Client: A tyrosine, with an arginine beside it, sits at the heart of the site on my target, an HTH tetR-type domain-containing protein.

The target is: MSNTAANPPKPPTPAPPAAASAPPARPVATPPAAPSAPSGRARNRRSGTQLTPELIVEASLRIAARGSADAFTVRRLGEELGADPTAVYRHFRDKDDLLLEVADRTLGEVLDSIPEGLVWQDRIRALADGSLAVALKYPAVASAMASRTTRRANEFRVVELILGAVAEAGLTGAEAAVHYRMVGDSLLALVGQRAAYLLFAPEARAADEASWTREYRLVDPVAFPQITAVAEELAQVTQDGVYRARVEALITAVERRAAELAVIPPEPVRPN

My starting minibinder is: MRITREDFAQFENRFQAAFDAFLAQFRRDFDGDDDDDRFRDRWDDPEFEDEFEKSHRAFFSFYEDQYDALYYAYLRQ

The predicted pose of the binder on its target:
Amino acid sequence: MSNTAANPPKPPTPAPPAAASAPPARPVATPPAAPSAPSGRARNRRSGTQLTPELIVEASLRIAARGSADAFTVRRLGEELGADPTAVYRHFRDKDDLLLEVADRTLGEVLDSIPEGLVWQDRIRALADGSLAVALKYPAVASAMASRTTRRANEFRVVELILGAVAEAGLTGAEAAVHYRMVGDSLLALVGQRAAYLLFAPEARAADEASWTREYRLVDPVAFPQITAVAEELAQVTQDGVYRARVEALITAVERRAAELAVIPPEPVRPN
Amino acid sequence: MRITREDFAQFENRFQAAFDAFLAQFRRDFDGDDDDDRFRDRWDDPEFEDEFEKSHRAFFSFYEDQYDALYYAYLRQ
């Protein structure tokens, strides 16, 4: 069960002050720490480089954007940053803590892609388009996050956006909550699936894509009359077409439910 | 008494010094000496990474609890 924004958010678990400072960030640079005795020579090779949580997140995004099944490891991240592998642990509890921060940053890119002033249906379409584009840009992140929550600010902004859309459609209370989950969970799973497909070996992808014009054309028509009847049409289906059809189905479901409730008003919510 | 942004800066300094001490202790406990080149080479071993992360999570959680206490005291003033 997802612990998303339908429940009151748990206060953020702060990382150490540099990673998740509750007071506004100060522009004052912290002097470099004196080297610890055992790591002085290693730190000297990296002297002049000061890592911040932002630099670590940016490096993580560059690794994620390479589109391979590369391990999201502390060693790889240290290589990307030109820094000791333990430097990440000055700012993050573990790799999962870092993953959630990186994932929330990608939700910021999704939000930035959505034009202002859209009617609610087009707002959902824009959210879906931005979600797919960002997932294809960072497939390792999107694949890992298919059933996760970041519990961070940009996720809350996405949830608020969807709840606002279903409210504009006319859904309230429990109906709004369930339909927000239907839309949000579906988009997350759909883009996660698209991202995971990109992480397959290219020859596997090519074989799967070719099957609609090869194996599906070769089935016994007596045993498989339904496949045979639409074999040509199956060959024309595209991943983007299916994604678009799924998004439209989500919007239609919200519209249909809102229309049903307008005819038969729901029972009023009792005050506490 | 009054909690200020300087108190968070002081917490940061204390945490970083504590992290240096944690790292030094982990090296002594795990490897038996402080050879930086040997310690650095251990990061190719997934079992080493898991052991470090387990120890570090315990260390980090201790300071997260202190940070939470400071943060909520700051908000309540």
């Amino acid at each position: 069960m997802s612990n998303t924004a339908a429940n009151p958010p748990k206060p953020p678990t702060p990382a150490p002050p540099a990673a998740a400072s509750a007071p506004p960030a100060r522009p004052v640079a912290t002097p470099p720490a004196a080297p610890s005795a055992p790591s002085g020579r290693a730190r000297n090779r990296r002297s002049g480089t000061q890592l911040t949580p932002e630099l670590i997140v940016e490096a993580s995004l560059r690794i994620a954007a390479r589109g391979s099944a590369d391990a999201f490891t502390v060693r790889r991240l240290g290589e990307e940053l030109g820094a000791d592998p333990t430097a990440v642990y000055r700012h993050f509890r573990d790799k999962d803590d870092l993953l959630l921060e990186v994932a929330d940053r990608t939700l910021g890119e999704v939000l930035d892609s959505i034009p202002e002033g859209l009617v609610w249906q087009d707002r959902i379409r824009a959210l879906a388009d931005g979600s797919l584009a960002v997932a294809l840009k960072y497939p390792a992140v999107a694949s890992a996050m298919a059933s996760r929550t970041t519990r961070r600010a940009n996720e809350f902004r996405v949830v608020e956006l969807i709840l606002g859309a279903v409210a504009e459609a006319g859904l309230t209370g429990a109906e709004a909550a369930v339909h927000y989950r239907m839309v949000g969970d579906s988009l997350l799973a759909l883009v996660g699936q698209r991202a995971a497909y990109l992480l397959f070996a290219p020859e596997a992808r090519a074989a799967d894509e070719a099957s609609w014009t090869r194996e599906y054309r070769l089935v016994d028509p007596v045993a498989f009359p339904q496949i045979t009847a639409v074999a040509e049409e199956l060959a024309q289906v595209t991943q983007d077409g299916v994604y678009r059809a799924r998004v439209e189905a989500l919007i239609t479901a919200v519209e249909r439910r809102a229309a049903e409730l307008a005819v038969i008003p729901p029972e009023p919510v009792r005050p506490n | 008494m009054r909690i200020t942004r300087e108190d968070f800066a002081q917490f940061e300094n204390r945490f970083q010094a504590a992290f240096d001490a944690f790292l030094a202790q982990f090296r002594r406990d795990f490897d038996g000496d402080d050879d930086d080149d040997r310690f650095r080479d251990r990061w190719d071993d997934p079992e080493f990474e898991d052991e470090f992360e387990k120890s570090h999570r315990a260390f980090f959680s201790f300071y997260e609890d202190q940070y939470d206490a400071l943060y909520y005291a700051y908000l309540r003033q």

Consultant: All the structures and effects here come from comparing computed models, with nothing measured. Each variant is judged against the reference, the best design so far.

Client: How does binding shift with R to Q at position 5, E to K at 12, F to V at 60 and Y to M at 71?

Consultant: It is predicted to shift downward. Of these, only binder F60 has steady contacts, lying against target F92 and R93. The smaller valine reaches only R93, so lost packing may be the cost.

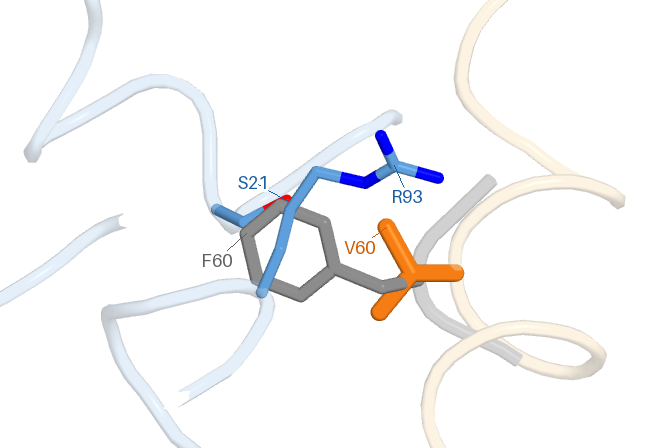
F to V at position 60 near target S21 and R93, with the old side chain gray, the new one orange and target residues blue. Only one of the repeated predictions is pictured each time, with dashes for its possible hydrogen bonds; the description keeps to bonds found in a majority of the models.

Client: Do F to M at position 11, F to M at 19, R to E at 40 and E to T at 53 reduce affinity?

Consultant: Yes, predicted affinity decreases. Binder M19 keeps target R90 but loses Y89. Binder T53 still touches Y89, but lacks the glutamate's hydrogen bonds to that tyrosine and the target's K95 backbone. Either loss could matter.

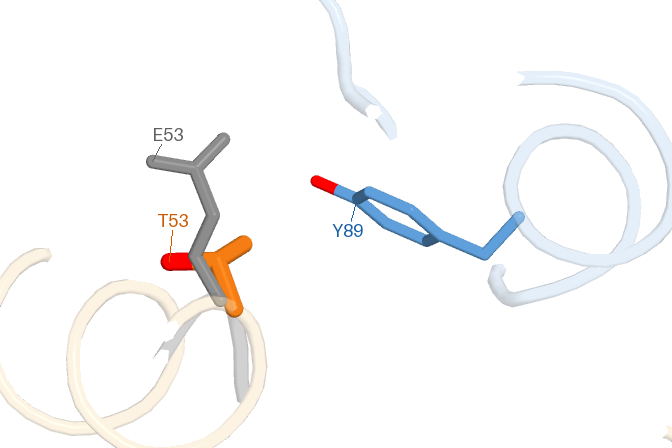
E to T at position 53, with target Y89.

Client: Do E to L at position 6, F to W at 8, F to R at 60 and Y to F at 72 enhance binding?

Consultant: No, they reduce modelled binding. Binder R60 gains a hydrogen bond to the target's Y89 backbone but, like valine, loses F92, suggesting a ring fits better. Binder position 72 also loses target P11.

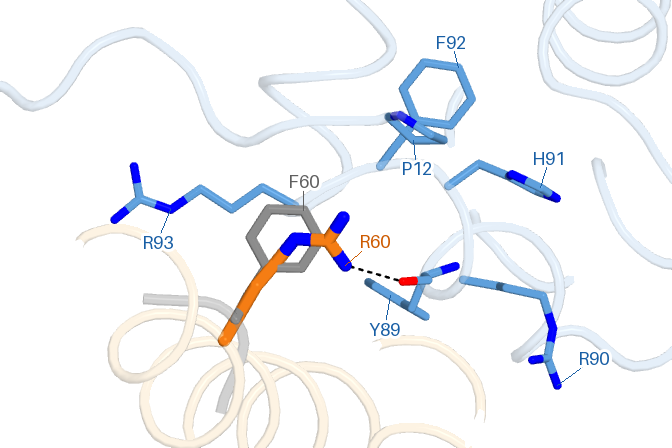
F to R at position 60, with target Y89 through R93.

Client: Could F to H at position 15, F to L at 39 and H to F at 56 give a tighter hold?

Consultant: No, a far looser one is predicted, with no reliable placement. In the reference, binder H56 hydrogen-bonds to the target backbone at Y89 and R93. Phenylalanine's side chain cannot do that, though the other swaps may contribute.

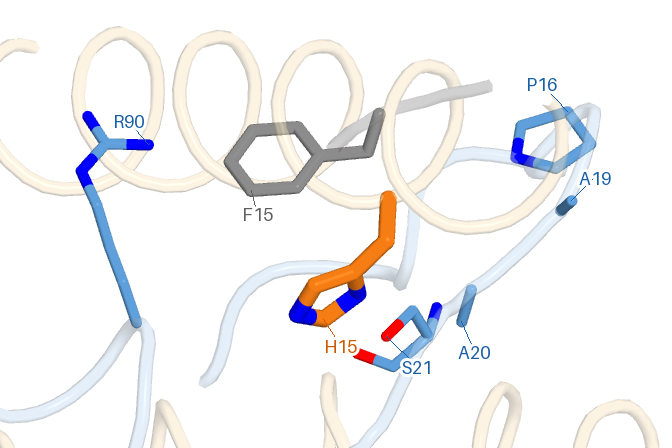
F to H at position 15, with target S21 and R90 among its neighbors.

Client: What are R to Q at position 5, L to A at 23, R to H at 27 and Y to A at 71 likely to do?

Consultant: Likely diminish binding. Binder L23 rests on target T86, which alanine only grazes, and binder F39 loses T86 too. New contact between binder A71 and target P23 apparently doesn't compensate.

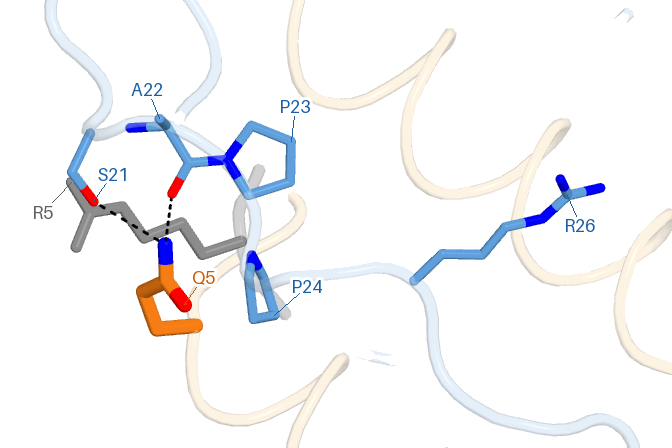
R to Q at position 5, with target S21 through P24 and R26.

Client: Is the variant with E to I at position 12, F to M at 15, R to S at 57 and E to D at 64 tighter or looser?

Consultant: Much looser in the prediction, which finds no trustworthy pose. Binder R57 and E64 normally form salt bridges with target D94 and R93 respectively. Serine has no charge and aspartate less reach, so both pairings may suffer.

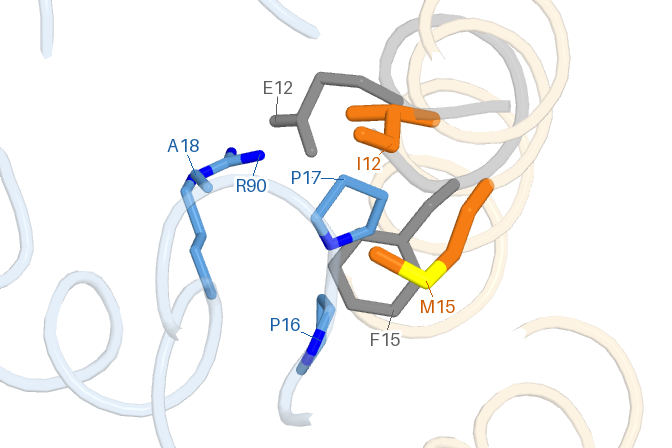
F to M at position 15 and E to I at 12, with target P16, P17, A18 and R90.

Client: How does binding shift with D to K at position 34, R to M at 40, R to V at 57 and Y to I at 67?

Consultant: Predicted binding hardly shifts. Binder V57 gives up the salt bridge but sits against target R93 and D94, while binder M40 gains target R41, D84 and P85. That bridge seems dispensable, at least with this added packing.

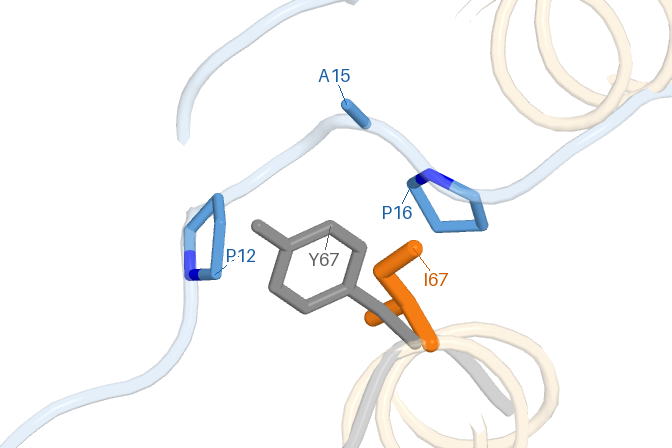
Y to I at position 67, with target P12, A15 and P16.

Client: Do R to N at position 5, F to Y at 15, R to Q at 27 and W to F at 43 reduce affinity?

Consultant: No, computed affinity increases, and this becomes the reference. Binder F15 only brushes target R90, whereas tyrosine packs there and, with its added hydroxyl, hydrogen-bonds to the backbone. Binder F43 keeps target T86 and Y89 but loses the tryptophan's V74 and P85. The new bond is a plausible cause, though no variant isolates it.

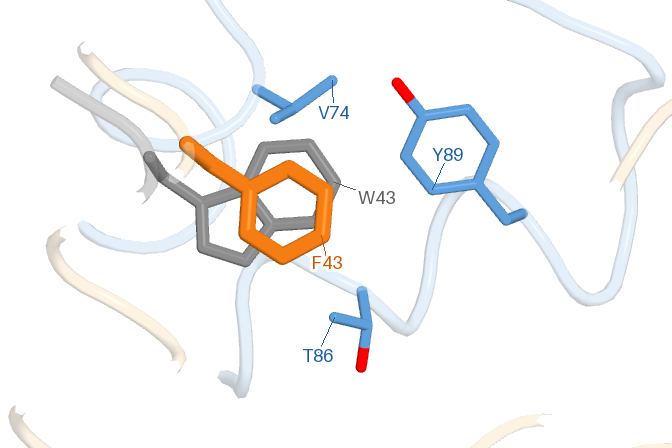
W to F at position 43, with target V74, T86 and Y89.

Client: Do Q to I at position 16, E to K at 49 and E to A at 53 enhance binding?

Consultant: No, predicted binding falls sharply, and the binder sits differently. Binder I16 loses glutamine's hydrogen bond to target R90. Both binder glutamates engage target Y89 and K95, and neither replacement keeps steady contact. A lysine at 49 may also repel K95.

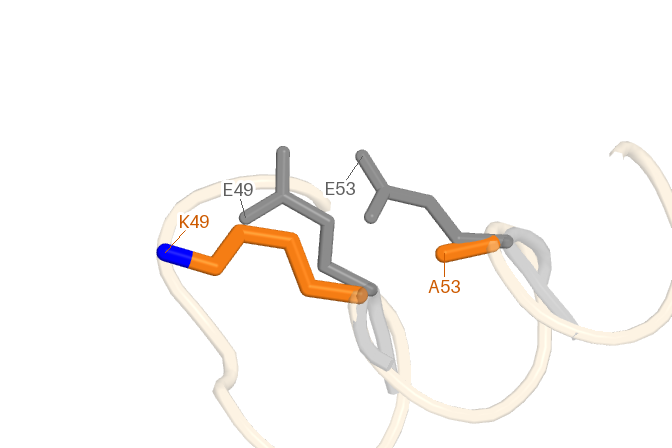
E to A at position 53 and E to K at 49, with no target residue close enough to draw.

Client: Could D to N at position 29, E to P at 49, E to D at 53 and Y to L at 72 tighten the hold?

Consultant: No, the modelled hold is far looser, in a different pose. Binder P49 loses the salt bridge to target K95 and may distort the third helix. Binder D53 still bonds to target Y89 but misses the K95 backbone, so length may matter as well as charge.

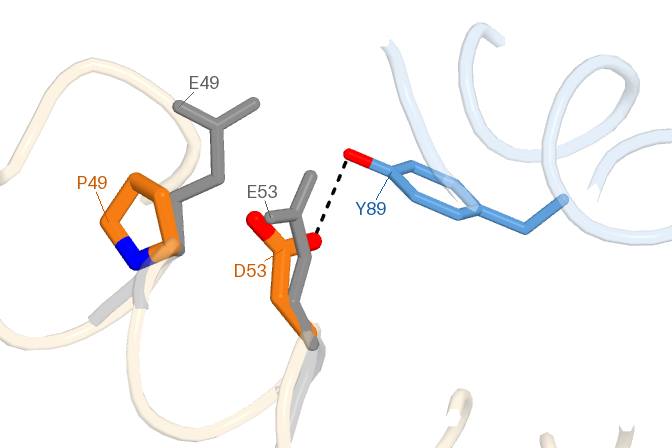
E to D at position 53 and E to P at 49, with target Y89.

Client: What are Y to D at position 15, E to L at 53, F to S at 60 and E to A at 64 likely to do?

Consultant: Likely diminish binding greatly, and no dependable pose emerges. The swaps remove the binder's rings against target R90 and H91 through R93, along with its glutamates at target Y89 and R93. Their shares can't be separated.

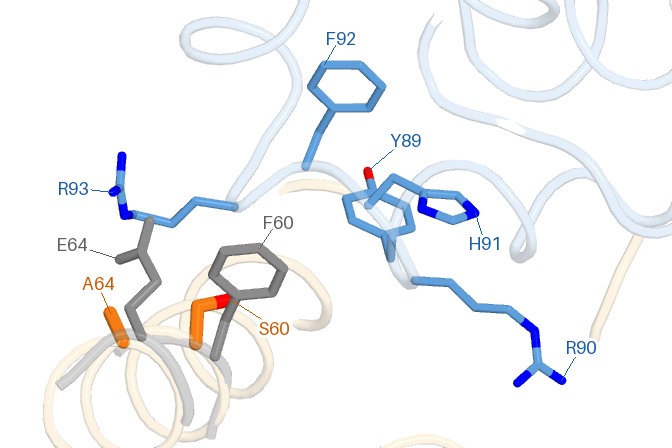
F to S at position 60 and E to A at 64, with target Y89 through R93.

Client: Is the variant with F to Q at position 19, D to F at 29 and R to D at 57 tighter or looser?

Consultant: Far looser, by prediction. Binder Q19 trades ring packing on target Y89 for backbone hydrogen bonds, while binder Y15 and Q16 lose their bonds to target R90. Binder D57 pairs with target R93 but lies near D94, which probably repels it.

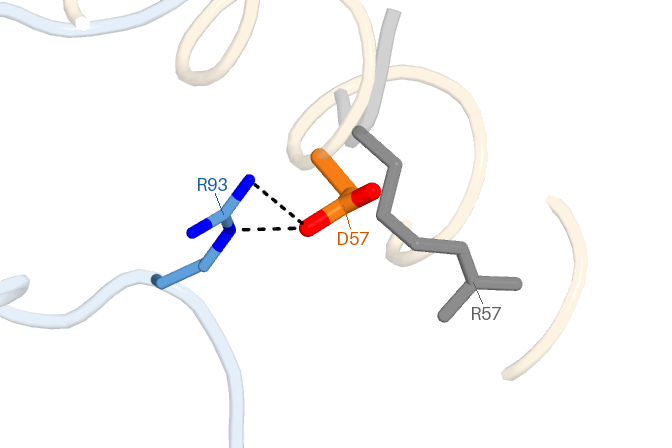
R to D at position 57, with target R93.

Client: How does binding shift with F to T at position 8, D to L at 29 and D to T at 34?

Consultant: Downward in the model, and the binder docks differently. None of these positions steadily touches the target before or after, so contacts don't explain it.

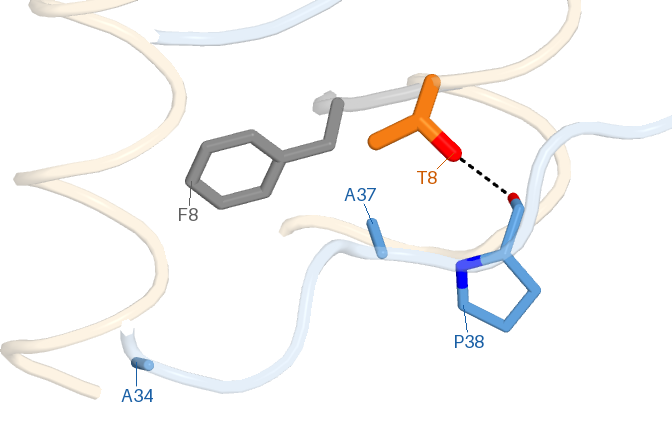
F to T at position 8, with target A34, A37 and P38.

Client: Do F to M at position 8, F to K at 30, F to K at 52 and E to L at 53 reduce affinity?

Consultant: Yes, predicted affinity decreases steeply, with no reliable docking. Binder F52 and E53 both meet target Y89 in the reference. Lysine replaces the ring with a charge, and leucine cannot make the glutamate's hydrogen bonds, probably undermining that patch.

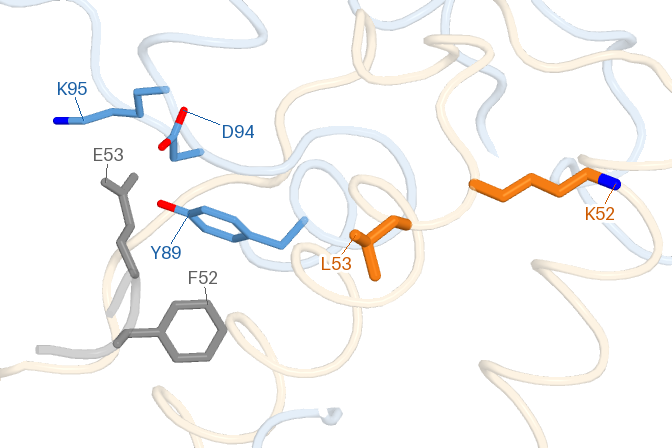
E to L at position 53 and F to K at 52, with target Y89, D94 and K95.

Client: Do R to D at position 40, D to A at 41 and S to D at 61 enhance binding?

Consultant: Yes, they enhance predicted binding, making this the reference. Binder S61 only skims target R93, whereas aspartate packs against it and forms a salt bridge as binder E64 loses its own. That may outweigh two apparent costs: binder A41 loses a bridge to target R75, and binder D40 sits near the like-charged target D84.

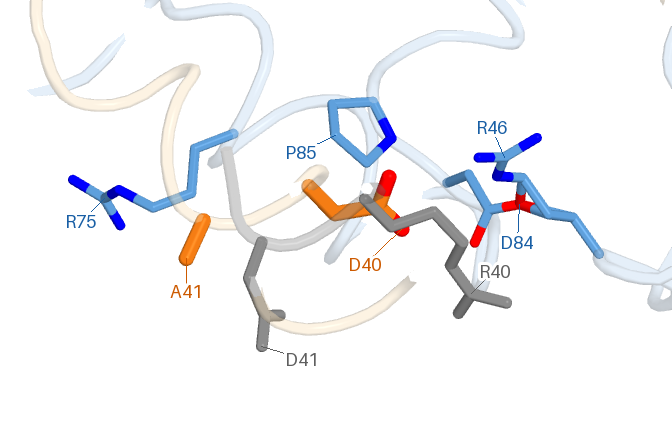
R to D at position 40 and D to A at 41, with target R46, R75, D84 and P85.

Client: Could Q to N at position 16, L to V at 23 and D to N at 68 give a tighter hold?

Consultant: No, the predicted hold stays similar, so the reference stands. Binder N16 still hydrogen-bonds to target R90 and binder V23 still rests on target T86, suggesting both positions tolerate shorter relatives.

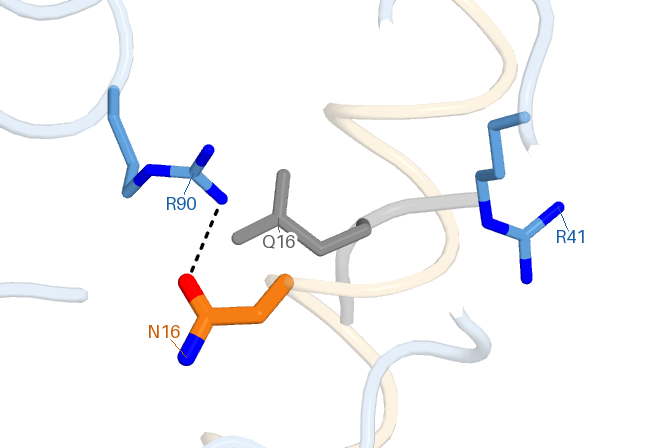
Q to N at position 16, with target R41 and R90.

Client: Which design comes out best?

Consultant: The one carrying N5, Y15, Q27, D40, A41, F43 and D61. It is predicted to bind far better than the start, with a confidently modelled interface.

Its sequence is: MRITNEDFAQFENRYQAAFDAFLAQFQRDFDGDDDDDRFDARFDDPEFEDEFEKSHRAFFDFYEDQYDALYYAYLRQ

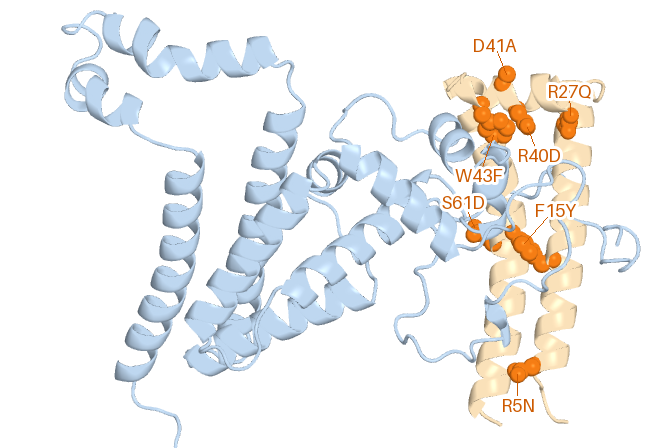
The final complex, with the target pale blue, the binder pale orange and side chains changed from the start as orange spheres.

Client: So what does this target want?

Consultant: The predictions favor aromatic binder residues at 19, 43 and 52 around target Y89, another at 60 against target H91 through R93, and leucine or valine at 23 on target T86. Target R90 suits binder Y15, an amide at 16 and D20. Binder H56 and E53 supply hydrogen bonds to the target backbone, while acids at binder 44, 49 and 61 pair with target R75, K95 and R93 respectively.

Since swaps come in groups, each preference is an inference. The models argue against replacing E53 or H56, losing the rings at 19, 52 or 60, putting lysine or proline at 49, or placing an acid at 57 beside target D94.